# Designing a minibinder for the BlaB-1 beta-lactamase

The target is BlaB-1, a bacterial beta-lactamase that hydrolyzes carbapenem antibiotics. The site spans its N-terminal region and neighboring loops and helices, where aromatic side chains lie among charged ones. The binder has 81 residues and three helices. Every structure and binding effect described here comes from computation, not measurement.

Target sequence: MSVTSKLTTLTLTLGMISGVSAADGFDPTKPVMTELKDGVYQYSQFFYNSLVVVTDEGVIITDPSGEARSKMMRKEINKLTDALVKKVIYSHDHFDHSRGGQIFKDEGAEFITQEKCTELMSRDLENRVVQPDTTYQDSYSIKLGDKQVDLHYYGPNDGDCMSIIHMPTDNVLMGVDWHLPGYVNEPYRLTAHNYVAILNTFERVLNELEFDTVLSGHMPASSPEAFKEDYRFNKALFDAVWEGMQKGKTTEELKNTVKLPEFSHWRGYEENLPAHIERMSYSIWHGN

Starting binder: DNMAQFMAQMRQVAREEGFDVSLLENPSLGDFMDAVDKALAQLNGDELDPDSPEDRAALLRQAMKNYQEEMERRRRRREGR

Co-folded model of the target and the binder:
Amino acid sequence: MSVTSKLTTLTLTLGMISGVSAADGFDPTKPVMTELKDGVYQYSQFFYNSLVVVTDEGVIITDPSGEARSKMMRKEINKLTDALVKKVIYSHDHFDHSRGGQIFKDEGAEFITQEKCTELMSRDLENRVVQPDTTYQDSYSIKLGDKQVDLHYYGPNDGDCMSIIHMPTDNVLMGVDWHLPGYVNEPYRLTAHNYVAILNTFERVLNELEFDTVLSGHMPASSPEAFKEDYRFNKALFDAVWEGMQKGKTTEELKNTVKLPEFSHWRGYEENLPAHIERMSYSIWHGN
Amino acid sequence: DNMAQFMAQMRQVAREEGFDVSLLENPSLGDFMDAVDKALAQLNGDELDPDSPEDRAALLRQAMKNYQEEMERRRRRREGR
Repeated sequence: MSVTSKLTTLTLTLGMISGVSAADGFDPTKPVMTELKDGVYQYSQFFYNSLVVVTDEGVIITDPSGEARSKMMRKEINKLTDALVKKVIYSHDHFDHSRGGQIFKDEGAEFITQEKCTELMSRDLENRVVQPDTTYQDSYSIKLGDKQVDLHYYGPNDGDCMSIIHMPTDNVLMGVDWHLPGYVNEPYRLTAHNYVAILNTFERVLNELEFDTVLSGHMPASSPEAFKEDYRFNKALFDAVWEGMQKGKTTEELKNTVKLPEFSHWRGYEENLPAHIERMSYSIWHGN
Repeated sequence: DNMAQFMAQMRQVAREEGFDVSLLENPSLGDFMDAVDKALAQLNGDELDPDSPEDRAALLRQAMKNYQEEMERRRRRREGR
């Protein structure tokens, strides 16, 4: 039985909508390989982004992000090069980013992540995550062909083990799921967010790393200016909440009185800011 | 916003198919990707051509079915049925 015949009823309905929308709109199923720099690509599919670095000695990728996605990515890499995938970087432990990499392990790739991810990733009860081969503590440098990819651990931000991925020669920064410029996100999407600790991550990146291109886990490619604006939002939220706490305001008073008018044009500002105020106040009090 | 556009499309299809649109209120990309991986296995994914619009549409439709079935299953468990 063919793929198309199993889905005739559903395919016709979605196909009519997708056909019209696909001509004029976004198709999350379509693999998109975008060259950012010579030999440096963003692979986008199903709302996930990966860095793909092509050299004559091999390919480096980040975050397989599913079995289906990995199989299709492998096919798209073949359009660019005959070289094998030599390195797979896990940006962090979350299973939606880390699962499905077996196809790359089968061709001999080394899997690399920050050491704190190892115990978290070992909790993979469904056995869908290739466990890392190599870990690092503070920093790690991958050199392959004429490319260099550096990993930095600047402490907690989205979870406890996020690698900051940086290409110092190509000026590329990657893997920032906590970078959400122009949008005060829905609270249910930020369950692992460290509201105070993330400020250190922003500050270290801005002080220590040079970049002109920013990739994220799920958002369109960003810029240094958007990255700096995102930092200013997080800092303004911290400053406003901390000032109110020093004046003895309760969390409920803060939720009703703290405003960040510089950011009032951000999507979700009115709806979502109170929840972020609450989470920031808890983080300041508890130390997170 | 590509996620918002995609979710609007999913809600419209759910309305047309008679599914409970409230099952899409708090979408999880991880749950969606689980549904995609299951769909790949159901559709003999080794034969799937990512350059084929028809094959991508078939994958997406099966993934949407899998996702909505799983969300409905979770709702029934929460309601003690």

Each round is compared with the working design, the best one up to that point.

## Round 1: R61Y

What happens when tyrosine replaces Arg61 in the binder's third helix?

Result: The variant ranks better and becomes the working design. Arg61 packs against the target's Leu10, whereas Tyr61 reaches Thr13 and Leu14 as well. A broad ring probably suits this largely nonpolar helix surface better than a flexible, charged side chain.

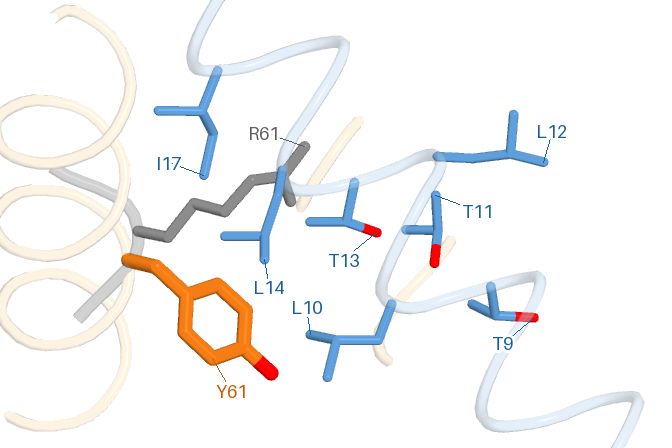
R61Y beside target Leu10, Thr13 and Leu14, with the old side chain gray, the new one orange and target residues blue. The close-ups each come from a single predicted structure, whose polar contacts are dashed; some don't hold up in repeat predictions, and the text doesn't count them.

## Round 2: N2P

How does proline fare in place of Asn2, in the binder's opening loop?

Result: Predicted binding is essentially unchanged, and Asn2 stays. Both residues rest against the target's Phe26, which suggests that this contact does not need asparagine's polar amide.

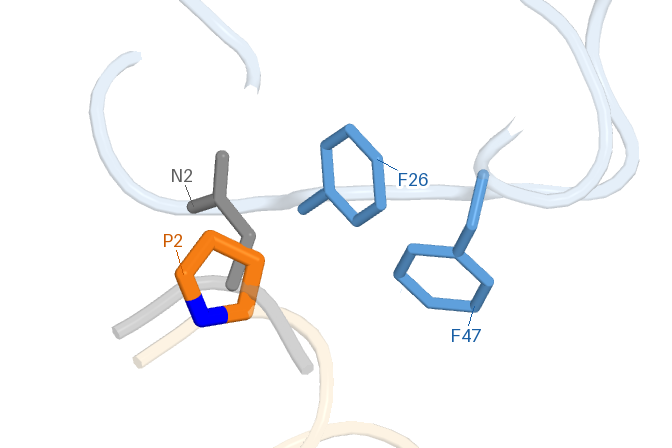
N2P with target Phe26 and Phe47.

## Round 3: D37T

What follows from replacing Asp37, in the binder's second helix, with threonine?

Result: Computed binding goes down sharply, and the replacement is dropped. Asp37 packs against the target's Gly66 and Glu67, hydrogen-bonds to the backbone of Glu67 and Ala68, and forms a salt bridge with Arg128. The variant cannot be placed reliably on the target. Threonine, neutral and branched, probably cannot reproduce these polar bonds, which seem to outweigh any repulsion between Asp37 and Glu67.

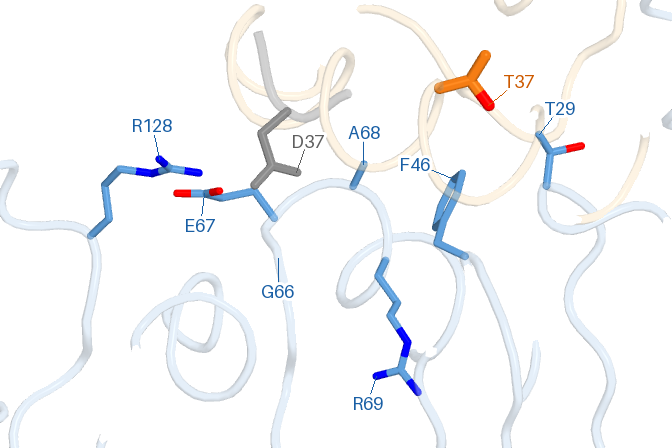
D37T laid onto the earlier pose, near target Gly66, Glu67, Ala68 and Arg128.

## Round 4: N2Q/D37N/A57Q

How does the binder respond to amide side chains in its opening loop, second helix and third helix?

Result: It ranks far worse, so none is kept. Gln2 still meets the target's Phe26, and position 57 moves from target Ile17 to Leu14. Asn37 gives up aspartate's contacts for a hydrogen bond to target Arg99.

The pose shifts, gaining hydrogen bonds to the target's Glu186 and Glu271 but separating binder Leu29 from target Tyr48, Met33 from Phe46, and Asp34 from Arg99. The lost charge at position 37 may contribute, but no replacement can be singled out.

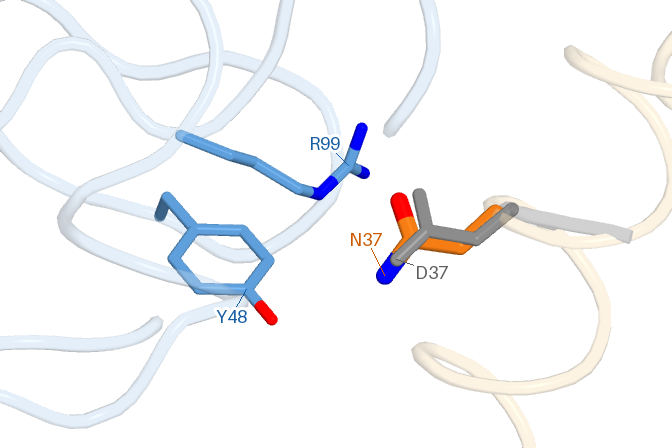
D37N near target Tyr48 and Arg99, with the old binder laid onto the new pose.

## Round 5: E16D

What does shortening Glu16 to aspartate do in the binder's first helix?

Result: This version comes out ahead in the prediction and is carried forward. Glu16 only grazes the target's Thr9, Thr13 and Met16, while Asp16 packs against Met16. The shorter side chain may fit more snugly while keeping its charge. Binder Tyr61 also loses touch with target Leu10, so the contacts explain the gain only in part.

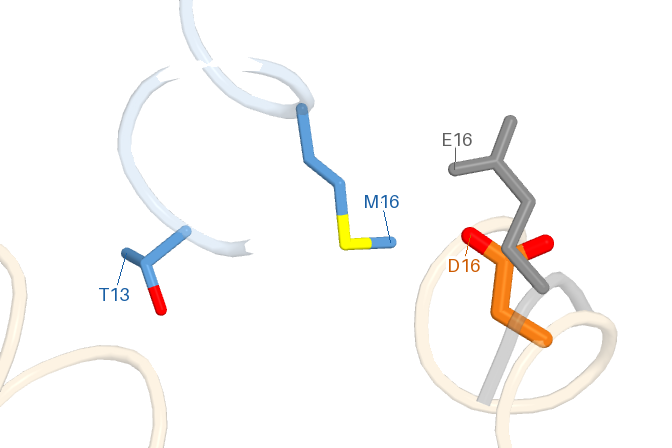
E16D beside target Thr13 and Met16.

## Round 6: D37Y

What is the effect of tyrosine at position 37 of the binder's second helix?

Result: Predicted binding is much weaker, and Asp37 remains. No dependable pose emerges. A bulky, neutral ring cannot form the salt bridge to the target's Arg128 and is probably a poor fit against the backbone of Glu67 and Ala68.

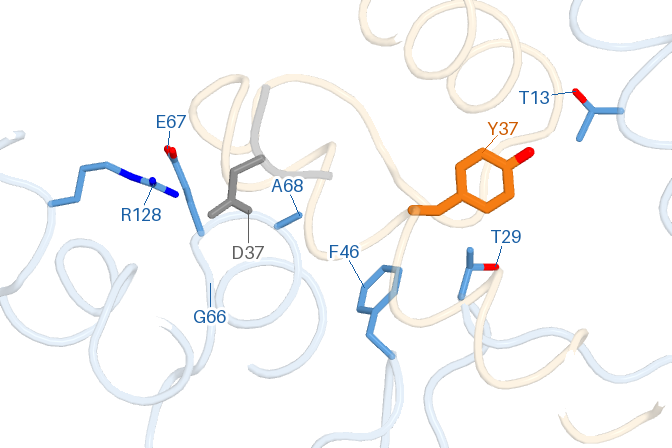
D37Y laid onto the earlier pose, near target Gly66, Glu67, Ala68 and Arg128.

## Round 7: A8Y

How does the design fare with tyrosine replacing Ala8 in its first helix?

Result: It falls far behind in the prediction and is set aside. Neither residue has a lasting contact with the target, yet the pose shifts and binder Arg56 gains a hydrogen bond to target Thr29. These contacts do not account for the drop.

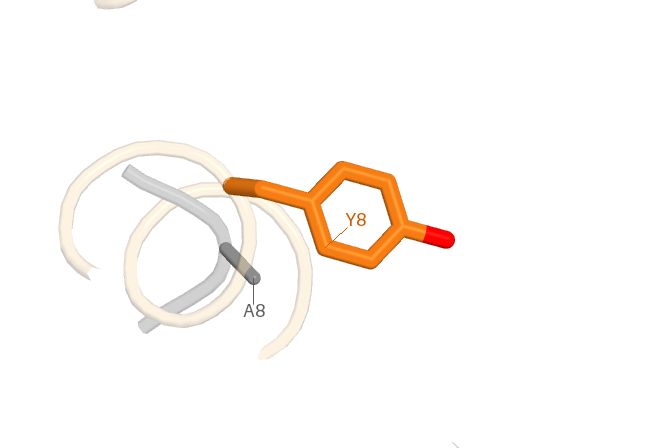
A8Y with the old binder laid onto the new pose and no target residue close enough to draw.

## Round 8: D16I/D37T/R56S

What comes of removing a charge from each of the binder's helices?

Result: The combination ranks far worse and is discarded. Previously, Asp16 lay against the target's Met16, Asp37 gripped the Glu67–Ala68 backbone and Arg128, and Arg56 formed a salt bridge with Asp27 while packing against Thr29 and Lys30. Now the binder's position is uncertain. D37T alone caused a large drop earlier and could be enough here, leaving the other replacements unjudged.

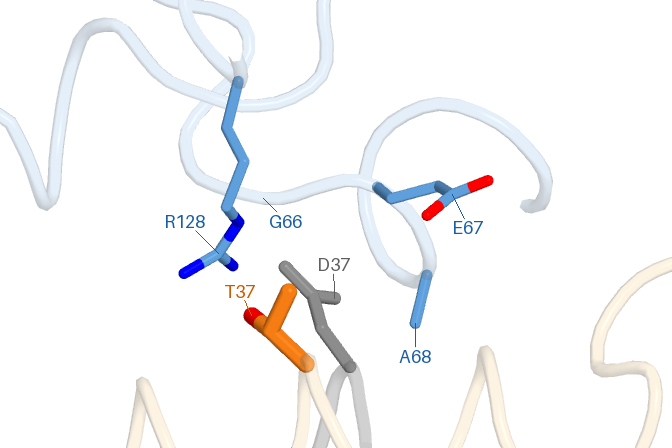
D37T laid onto the earlier pose, with target Gly66, Glu67, Ala68 and Arg128.

## Round 9: E54A

What happens when Glu54, in the binder's third helix, is trimmed to alanine?

Result: The ranking is about the same, and Glu54 stays. Glutamate has no consistent target partner, and alanine merely brushes the target's Leu7, as expected of a peripheral position.

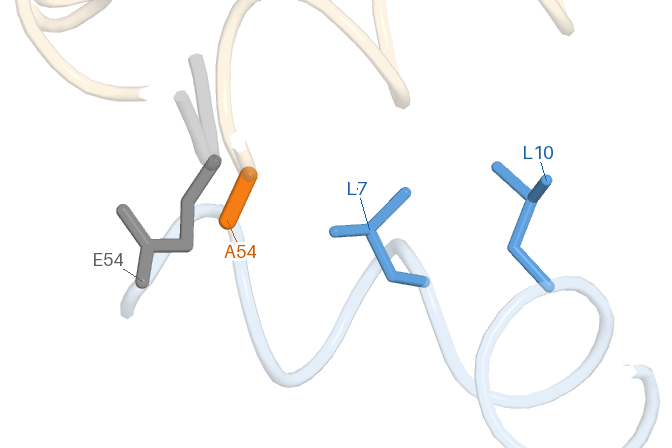
E54A near target Leu7 and Leu10.

## Round 10: R56F/A57V/Y61N

How do these replacements along the binder's third helix fare together?

Result: Computed binding goes down steeply, and none is retained. The variant has no trustworthy pose. Phenylalanine cannot replace Arg56's salt bridge to the target's Asp27, and asparagine lacks the ring that Tyr61 lays against Thr13. Ala57 has no stable target contact in the working design. The lost charge and ring are plausible causes, but the effects cannot be separated.

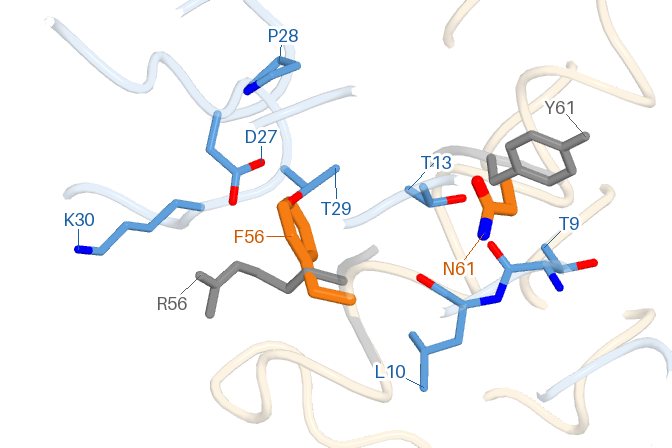
R56F and Y61N laid onto the earlier pose, near target Thr13, Asp27, Thr29 and Lys30.

## Round 11: Q62V

What does valine do in place of Gln62 in the binder's third helix?

Result: The variant ranks far worse, so Gln62 is kept. Neither residue engages the target steadily, leaving the loss unexplained by contacts. Valine's low preference for helices is one possible cause.

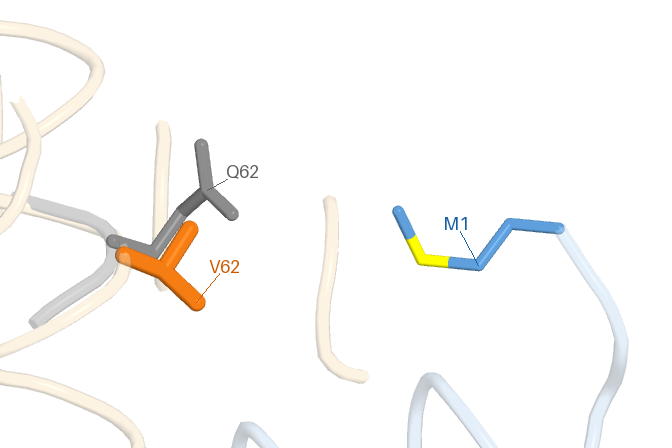
Q62V with target Met1.

## Round 12: L40Y

What follows when Leu40, in the binder's second helix, becomes tyrosine?

Result: Predicted binding is stronger, making this the working design. Leu40 packs against the target's Ala68 and Lys71; Tyr40 keeps both and adds Met72. The larger ring probably covers more of this helix's nonpolar surface, including lysine's hydrocarbon stem. Binder Tyr61 also regains target Leu10.

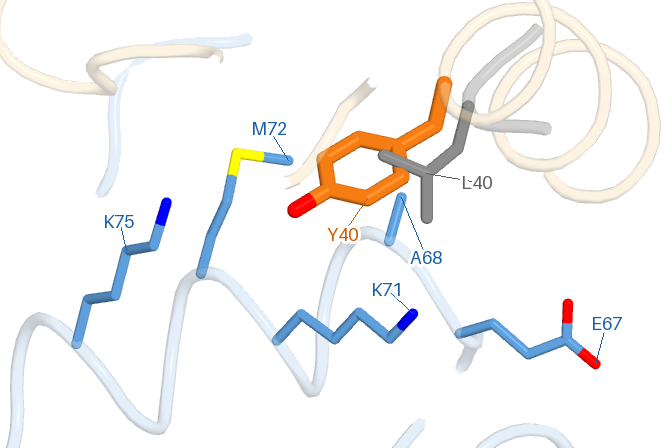
L40Y beside target Ala68, Lys71 and Met72.

## Round 13: M3Y/D37N/P50A

How does the binder fare with replacements in its first helix, second helix and the following loop?

Result: It comes out behind in the prediction, and the working design stands. Tyr3 meets the target's Phe47, as Met3 does. Asn37 preserves the backbone hydrogen bonds and adds one to Glu67, shedding the nearby repulsion but also the Arg128 salt bridge. Ala50 keeps target Pro31 but loses proline's contacts with Met72 and Lys75.

Elsewhere, contacts form with the target's Leu14, Ile17 and Arg267, while those of binder Met33 with Arg69 and Leu60 with Pro28 disappear. The missing salt bridge and thinner packing may both matter.

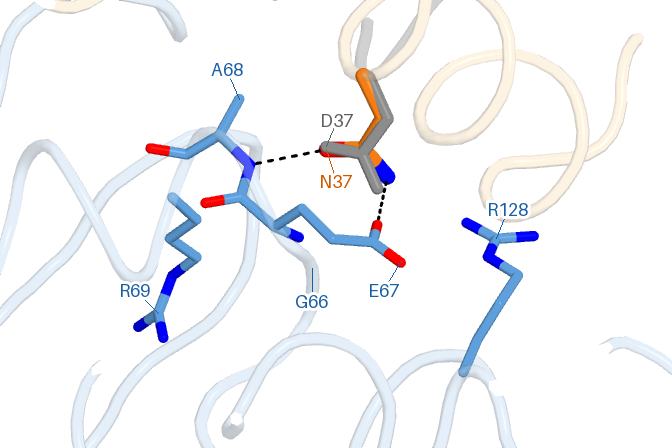
D37N with target Gly66, Glu67, Ala68 and Arg128.

## Round 14: P27F/P50V/E69Q

What happens when these loop prolines are replaced, along with Glu69 in the binder's third helix?

Result: Computed binding goes up, and the set is carried forward. Phe27, like Pro27, only skims the target's Tyr188 and Arg189, and position 69 has no regular partner before or after. Val50 holds target Pro31 and Met72 but releases Lys75.

Binder Leu59 gains target Met72, while Asp37 loses Gly66, Tyr61 loses Leu10, and Leu48 loses its backbone hydrogen bond to Lys75. Repacking around Met72 may help, but the contacts give no clear explanation, and no single replacement earns the credit.

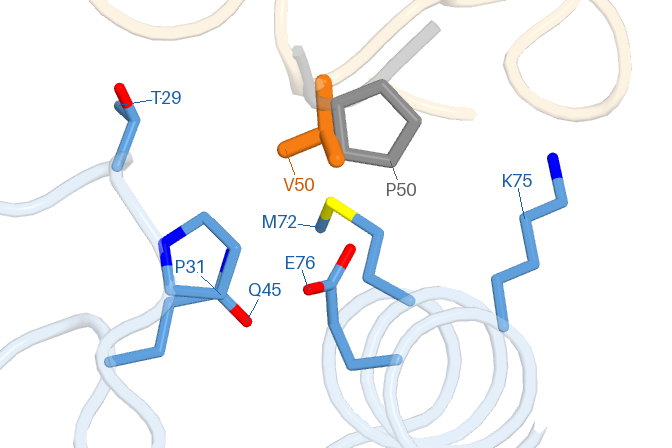
P50V near target Pro31, Met72 and Lys75.

## The resulting design

The best design carries E16D/P27F/L40Y/P50V/R61Y/E69Q. It ranks far better than the start, and its interface is predicted with confidence.

Final binder: DNMAQFMAQMRQVARDEGFDVSLLENFSLGDFMDAVDKAYAQLNGDELDVDSPEDRAALLYQAMKNYQQEMERRRRRREGR

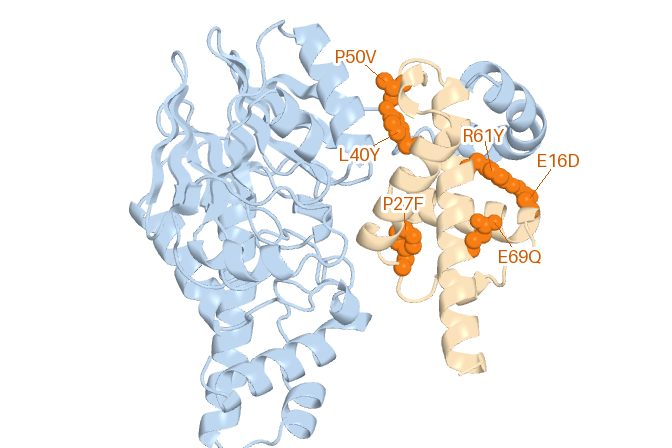
The final complex, with the target pale blue, the binder pale orange and side chains that differ from the start as orange spheres.

## What this target wants from a binder

The predictions favor aspartate at binder position 37, bonding to the target's Glu67–Ala68 backbone and Arg128. Threonine and tyrosine each rank far worse there; asparagine appears only in combinations, which also rank worse. Further modelled salt bridges join binder Asp1 to Arg267, Asp34 to Arg99 and Arg128, Asp46 to Lys71, Asp51 to Lys79, and Arg56 to Asp27, though none is tested alone.

For packing, the predictions favor tyrosine at binder position 40, over target Ala68, Lys71 and Met72, and at 61, against Thr13. Nonpolar binder residues Met3, Phe6, Leu29, Met33 and Val36 cover the target's aromatic stretch from Phe46 to Tyr48, while Val50 and Leu59 meet Met72. Aspartate is preferred to glutamate at binder position 16, although its contact is not evident in the final model.

Binder positions 2 and 54 tolerate proline and alanine, respectively. The predictions argue against tyrosine at 8 and valine at 62, so a position without target contacts is not necessarily free to change.